Interviewer: The target is a glycosyl hydrolase family protein from rosids: MPILWKRTMLALLILSITPRKSDGELEQWCVADEQTPDDELQMALDWACGKGGADCSKIQVNQPCYLPNTVRDHASYAFNSYFQKFKHKGGSCYFKGAAIITELDPSHSSCQYEFHP

The starting nanobody, numbered sequentially along its chain, is: QVQLQESGGGLEQAGDSLRLSCAASGLTSSLVVAGWFRQAPGKEREFVAYINLDSGITYYTNSVKGRFTISRDNAKNTVYLQMNSLKPEDTAVYYCARGTRVYLFKTPEGYDYWGQGTQVTVSS

Designer: Every structure and binding outcome here is computed, not measured.

Interviewer: How do the nanobody substitutions Asp54 to Leu and Tyr59 to Thr in CDR2, with Phe105 to Gln in CDR3, look for binding?

Designer: Very poor; predicted binding deteriorates sharply. In the starting template, Asp54 hydrogen-bonds to the target's Tyr66, while Tyr59 and Phe105 rest against its helical Gln42. The variant has no reliable pose, plausibly because it gives up that bond and both rings.

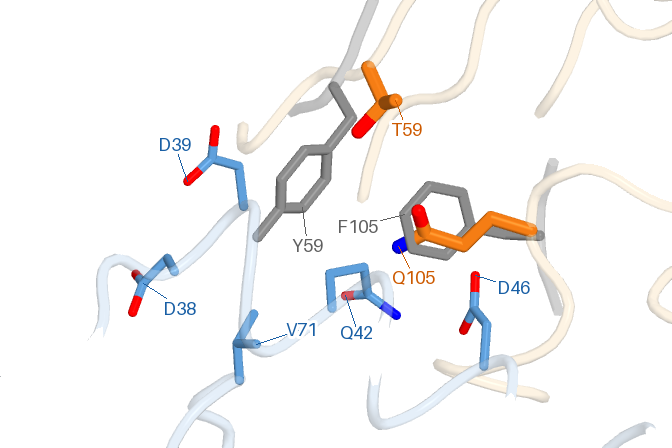
Phe105 to Gln and Tyr59 to Thr near the target's Asp39, Gln42 and Asp46, with old side chains gray, new ones orange and target residues blue. Here and below, any dashes link polar atoms that lie close in one sampled model; the discussion ignores those that don't recur across predictions.

Interviewer: With Asn52 to Tyr in CDR2 and Val102 to Leu in CDR3, would the complex be more or less stable?

Designer: Less stable, as modelled. Asn52 hydrogen-bonds to the target's Asn69, and Val102 touches its His74 and bonds through the backbone to Gln42. The larger replacements may fit poorly, but their placement is uncertain.

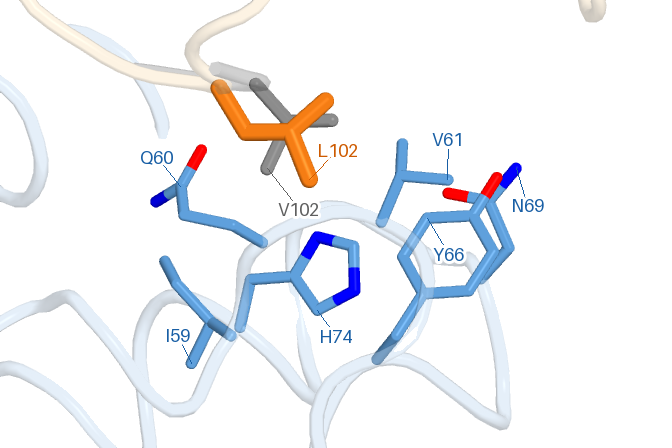
Val102 to Leu near the target's Ile59, Gln60 and His74.

Interviewer: Do Arg101 to Ser and Leu104 to Phe, both in CDR3, raise, lower or preserve binding?

Designer: They lower predicted binding. Ser101 hydrogen-bonds to the target's Gln60, which arginine only grazes, and Val102 gains contacts too. Phe104 keeps leucine's backbone bond to the target's Asp46 and its contact with Gly50, but stops packing against Asp46. That loss alone hardly explains the result.

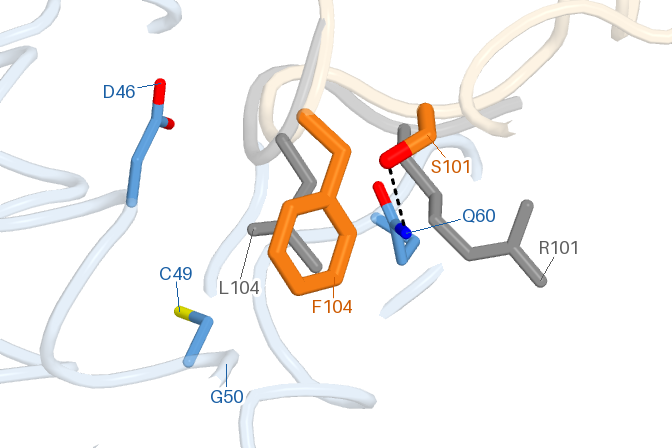
Leu104 to Phe and Arg101 to Ser near the target's Asp46, Gly50 and Gln60.

Interviewer: How do Arg101 to Tyr and Phe105 to Lys look?

Designer: Very poor; expected binding falls steeply, with no dependable pose. Arg101 has little contact to lose, so I suspect the charged lysine is a poor replacement for the ring against the target's Gln42, though the effects cannot be separated.

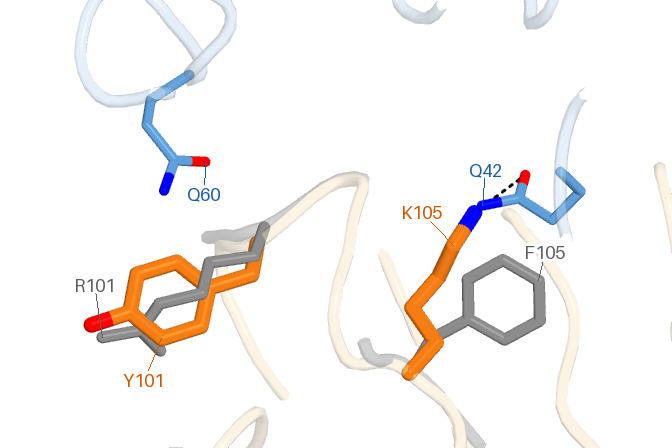
Phe105 to Lys and Arg101 to Tyr near the target's Gln42 and Gln60.

Interviewer: If Leu104 to Pro and Lys106 to Arg went into CDR3, would the complex be more or less stable?

Designer: Much more stable in the prediction, so this becomes the template. Lys106 has no lasting contact, whereas Arg106 forms a salt bridge and a backbone bond with the target's Asp46, and hydrogen-bonds to the backbone of its Met43. Pro104 gives up leucine's Asp46 contacts but stays against the target's Gly50, and may stiffen the loop.

Elsewhere, the nanobody's framework Lys65 pairs with the target's Asp39, its Ile57 reaches Val71, and its Thr58 backbone bonds to Gln42, while Asn52 and Val102 lose their earlier contacts. Positive charges meeting an acidic helix plausibly help, but the two substitutions share the credit.

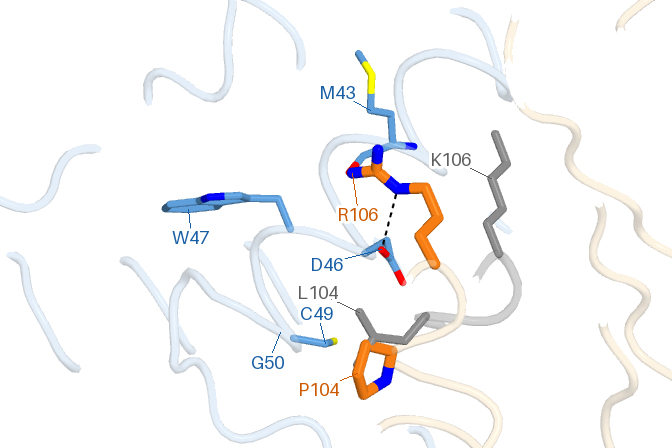
Leu104 to Pro and Lys106 to Arg near the target's Met43, Asp46 and Gly50.

Interviewer: Do Ser55 to Tyr and Tyr59 to Thr, in CDR2, raise, lower or preserve binding?

Designer: They greatly lower predicted binding, and no convincing pose emerges. Ser55 only brushes the target's Asn69, so a ring there may not fit, and threonine may be too short to cover its Gln42 as Tyr59 does.

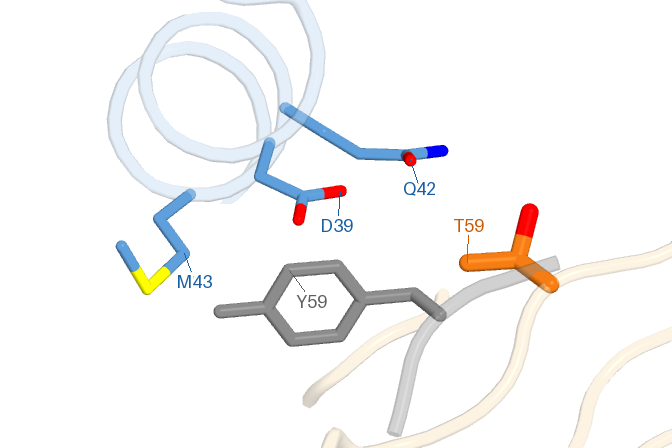
Tyr59 to Thr near the target's Asp39, Gln42 and Met43.

Interviewer: How do Ser55 to Gly and Ile57 to Met look?

Designer: Promising; modelled binding improves, and both enter the template. Isoleucine touches the target's Val71, while the longer, flexible methionine covers Thr70 as well. Gly55 still just skims the target's Asn69, but may let CDR2 settle: Asn52 and Asp54 both gain contacts with the target's Tyr66. Val102 also packs against its Gln60.

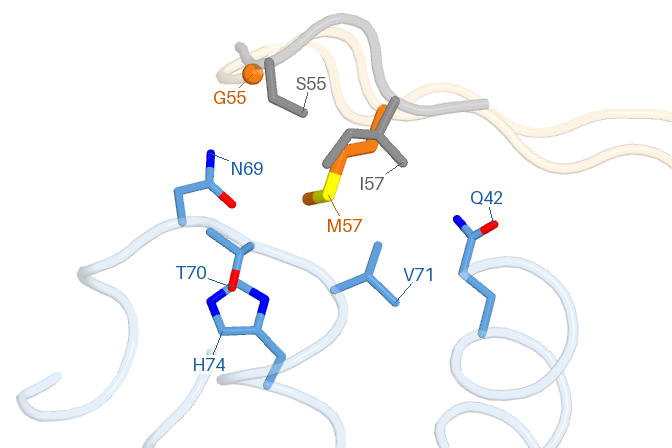
Ile57 to Met and Ser55 to Gly near the target's Asn69, Thr70 and Val71.

Interviewer: With Val32 to Thr in CDR1 and Phe105 to Trp, is the complex more or less stable?

Designer: Far less stable, as computed. Thr32 still touches the target's Val61, and Trp105 keeps phenylalanine's contacts with its Gln42 and Asp46. However, the nanobody's Lys65 salt bridge, Thr58 backbone bond and Met57 contact with the target's Thr70 disappear. The bigger ring may nudge the nanobody aside, or polar threonine may suit Val61 less well.

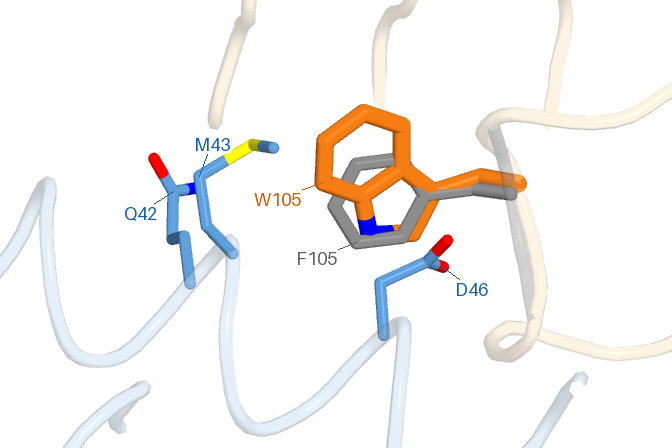
Phe105 to Trp near the target's Gln42, Met43 and Asp46.

Interviewer: Do Tyr103 to Leu, Pro104 to Asp and Phe105 to Glu, all in CDR3, raise, lower or preserve binding?

Designer: They lower expected binding drastically, leaving no trustworthy pose. Tyr103 nestles among the target's Leu45, Cys49, Ile59 and His74, hydrogen-bonding to His74. Leucine lacks its ring and hydroxyl. The other two substitutions put negative charges close to the target's Asp46, where repulsion is likely.

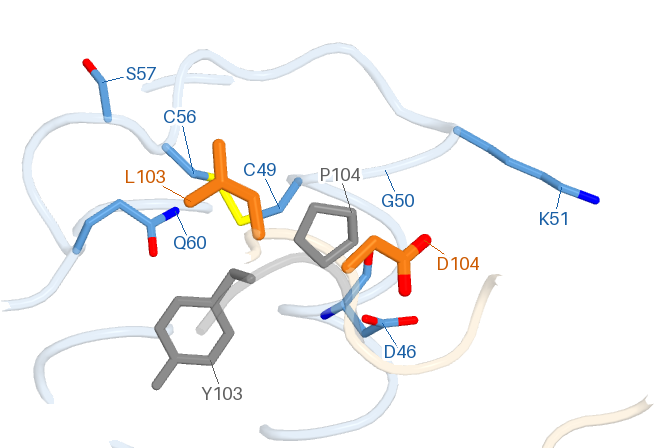
Tyr103 to Leu and Pro104 to Asp, overlaid on the template's pose, near the target's Asp46, Cys49 and Gln60.

Interviewer: How do Val33 to Arg in CDR1 and Arg101 to Leu look?

Designer: Very poor; predicted binding drops heavily and the pose is unresolved. Arg101 now leans on the target's Gln60, while Val33 has no persistent target contact. A long charged residue there might disturb the nanobody itself, but the contacts cannot say.

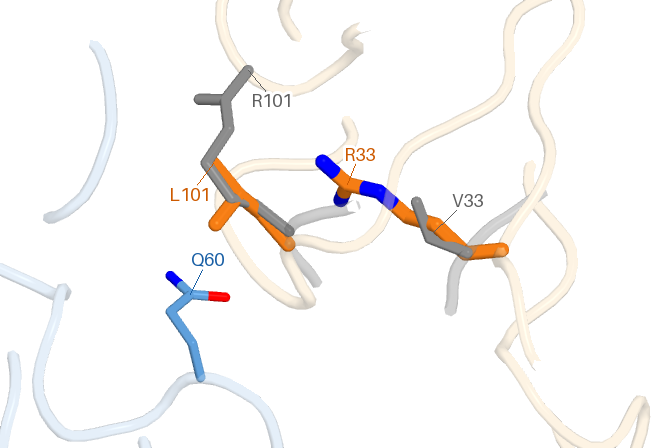
Arg101 to Leu and Val33 to Arg, with the target's Gln60.

Interviewer: With Asn52 to His and Tyr59 to Ala, would stability rise or fall?

Designer: It falls in the prediction. His52 keeps the hydrogen bond to the target's Tyr66, but Ala59 scarcely reaches its Gln42. The nanobody's Phe105 also leaves Gln42, Asp54 stops packing on the target's Tyr66, and Arg106 loses its salt bridge. Removing the ring may loosen the grip on the helix.

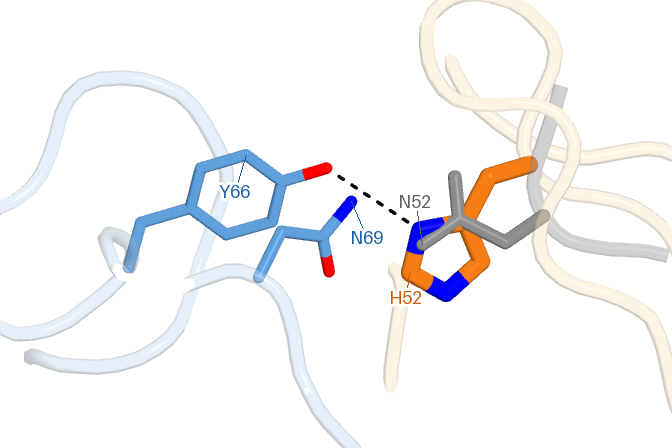
Asn52 to His near the target's Tyr66 and Asn69.

Interviewer: Do Val32 to Ile, Tyr59 to Phe and Phe105 to Glu raise, lower or preserve binding?

Designer: They lower modelled binding severely, with no credible pose. The first two are modest changes against the target's Val61 and Gln42. Glutamate beside its Asp46 is the likelier problem, though it is not isolated.

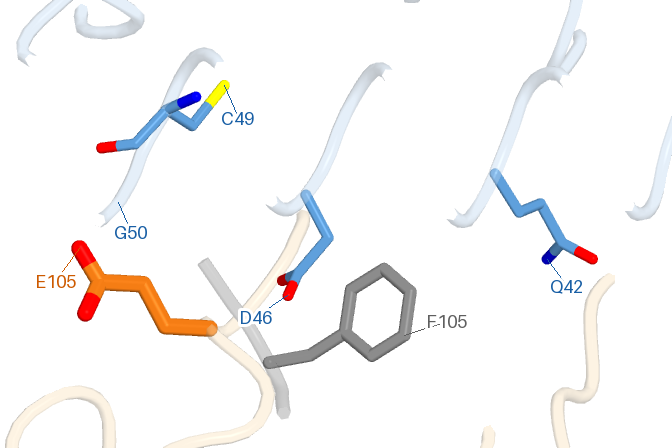
Phe105 to Glu, overlaid on the template's pose, near the target's Gln42 and Asp46.

Interviewer: How do Met57 to Ser and Phe105 to Ser look?

Designer: Poor; computed binding deteriorates. Ser57 loses methionine's hold on the target's Thr70 and Val71. Ser105 trades packing against the target's Gln42 and Asp46 for hydrogen bonds, and the nanobody's Arg106 loses its salt bridge. The new polar contacts apparently do not repay those losses.

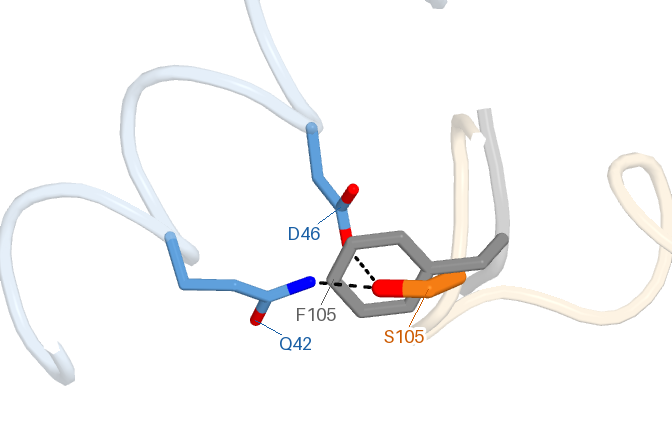
Phe105 to Ser near the target's Gln42 and Asp46.

Interviewer: If Val32 to Met and Tyr103 to His went in, would the complex be more or less stable?

Designer: Much less stable, the prediction says, with no settled pose. Histidine is smaller and more polar than tyrosine, so it may fill the site around the target's Leu45, Cys49 and Ile59 poorly. Met32 could also crowd the target's Val61.

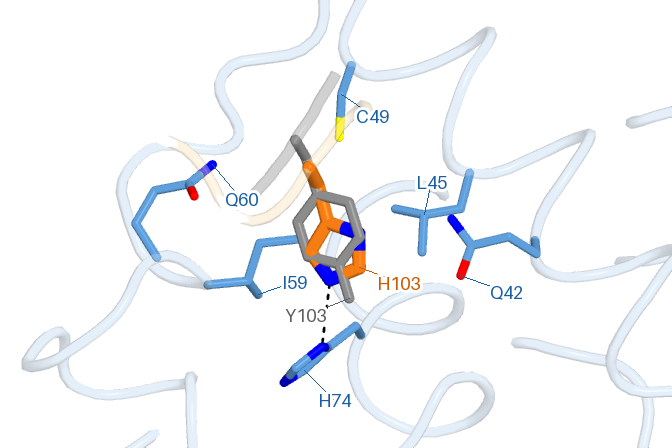
Tyr103 to His near the target's Leu45, Cys49, Ile59 and His74.

Interviewer: Do Asn52 to Lys and Pro104 to Leu raise, lower or preserve binding?

Designer: They lower predicted binding, and the pose shifts. Lys52 bonds to the target's Gln42 instead of Tyr66, and Leu104 regains its Asp46 contacts. Meanwhile the nanobody's Asp54 and Val32 let go of the target's Tyr66 and Val61, so the gains seem to cost it the hold on those loop residues.

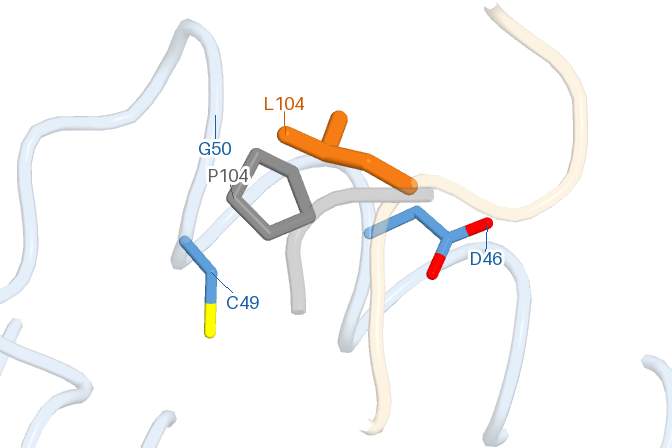
Pro104 to Leu near the target's Asp46, Cys49 and Gly50.

Interviewer: How do Met57 to Ser, Pro104 to Val and Phe105 to Ser look?

Designer: Very poor; expected binding deteriorates greatly. The serines again give up packing. Val104 loses proline's contacts with the target's Cys49 and Gly50 and hardly meets Asp46, while Arg101 and Val102 stop packing on the target's Gln60. The two serines alone cost less, which suggests that proline matters here.

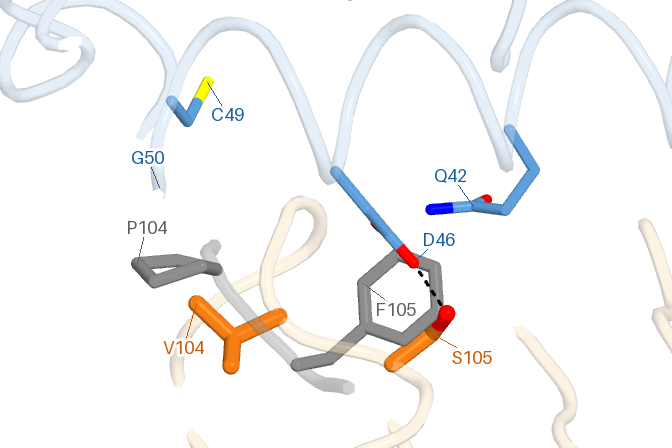
Phe105 to Ser and Pro104 to Val near the target's Gln42, Asp46, Cys49 and Gly50.

Interviewer: With Met57 to Asn and Phe105 to Arg, is the complex more or less stable?

Designer: Far less stable as modelled, and without a reliable pose. Both replace nonpolar side chains, one lying on the target's Thr70 and Val71, the other on its Gln42 and Asp46. A positive charge near Asp46 is apparently not enough to compensate.

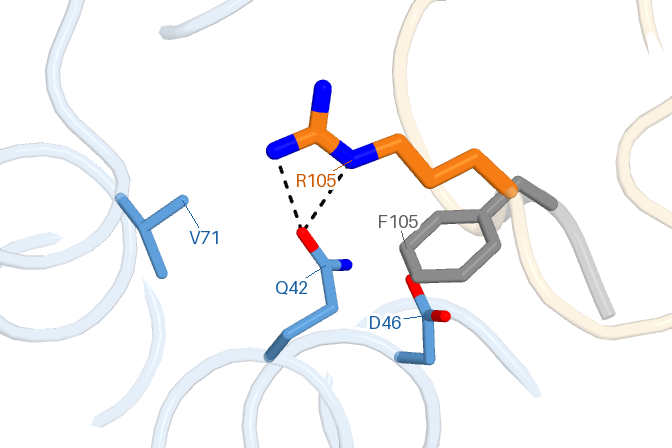
Phe105 to Arg near the target's Gln42, Asp46 and Val71.

Interviewer: Do Tyr59 to His, Val102 to Ile and Phe105 to Val raise, lower or preserve binding?

Designer: They raise predicted binding and join the template. His59 touches the target's Asp39 as well as Gln42. Val105 keeps the Gln42 packing and the backbone bond to Asp46, suggesting that a nonpolar residue suffices without a ring. Ile102 retains the backbone bond to the target's Gln60 but not the packing.

Elsewhere, the nanobody's Asn52 regains the target's Asn69, its Asp54 reaches Val61 and its Pro104 meets Asp46, although Thr58, Arg101 and Tyr103 each lose a contact. No single substitution can take the credit.

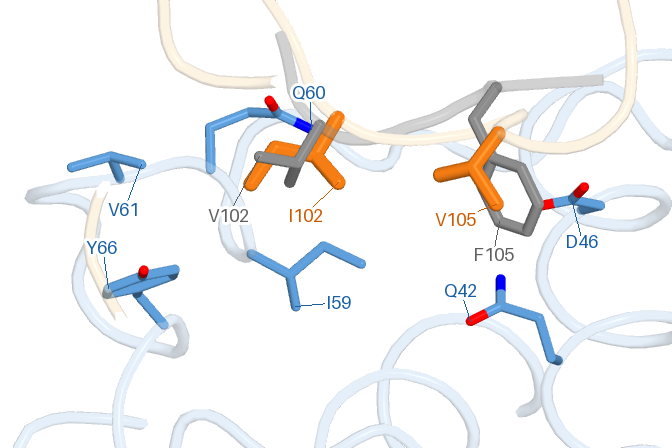
Val102 to Ile and Phe105 to Val near the target's Gln42, Asp46 and Gln60.

Interviewer: Which design is best overall?

Designer: That one, with a confidently modelled interface and far better predicted binding than the start: QVQLQESGGGLEQAGDSLRLSCAASGLTSSLVVAGWFRQAPGKEREFVAYINLDGGMTHYTNSVKGRFTISRDNAKNTVYLQMNSLKPEDTAVYYCARGTRIYPVRTPEGYDYWGQGTQVTVSS

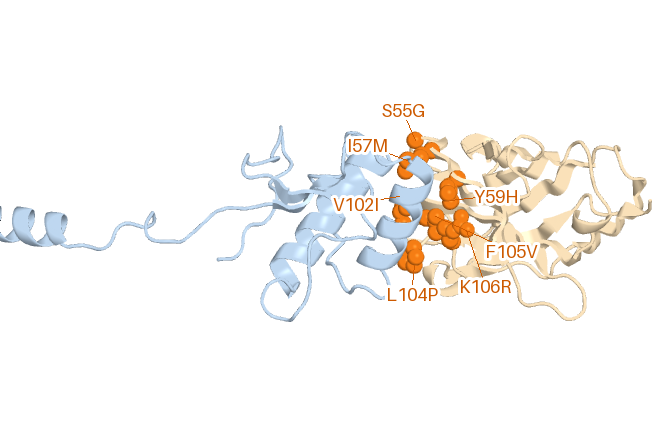
The final complex, with the target pale blue, the nanobody pale orange and side chains that differ from the start as orange spheres.

Interviewer: What does this target want from a binder?

Designer: The predictions favor a CDR3 with Tyr103 among the target's Leu45, Cys49, Ile59 and His74, followed by proline at 104, a nonpolar valine or phenylalanine at 105 against Gln42, and arginine at 106 against Met43 and Asp46. Backbone bonds tie the nanobody's 102 to the target's Gln60, and its 105 and 106 to Asp46.

Outside CDR3, they favor Met57 over the target's Thr70 and Val71, a small residue at 55, histidine or tyrosine at 59 on the target's Gln42, and Lys65 opposite its Asp39. The nanobody's short, polar Asn52 and Asp54 hold the target's Tyr66, and its Val32 covers Val61.

They disfavor acids near the target's Asp46, polar, charged or oversized residues at the nanobody's 105, small polar ones at 57, and replacing Tyr103. Since every round combines substitutions, these preferences for individual positions remain inferences.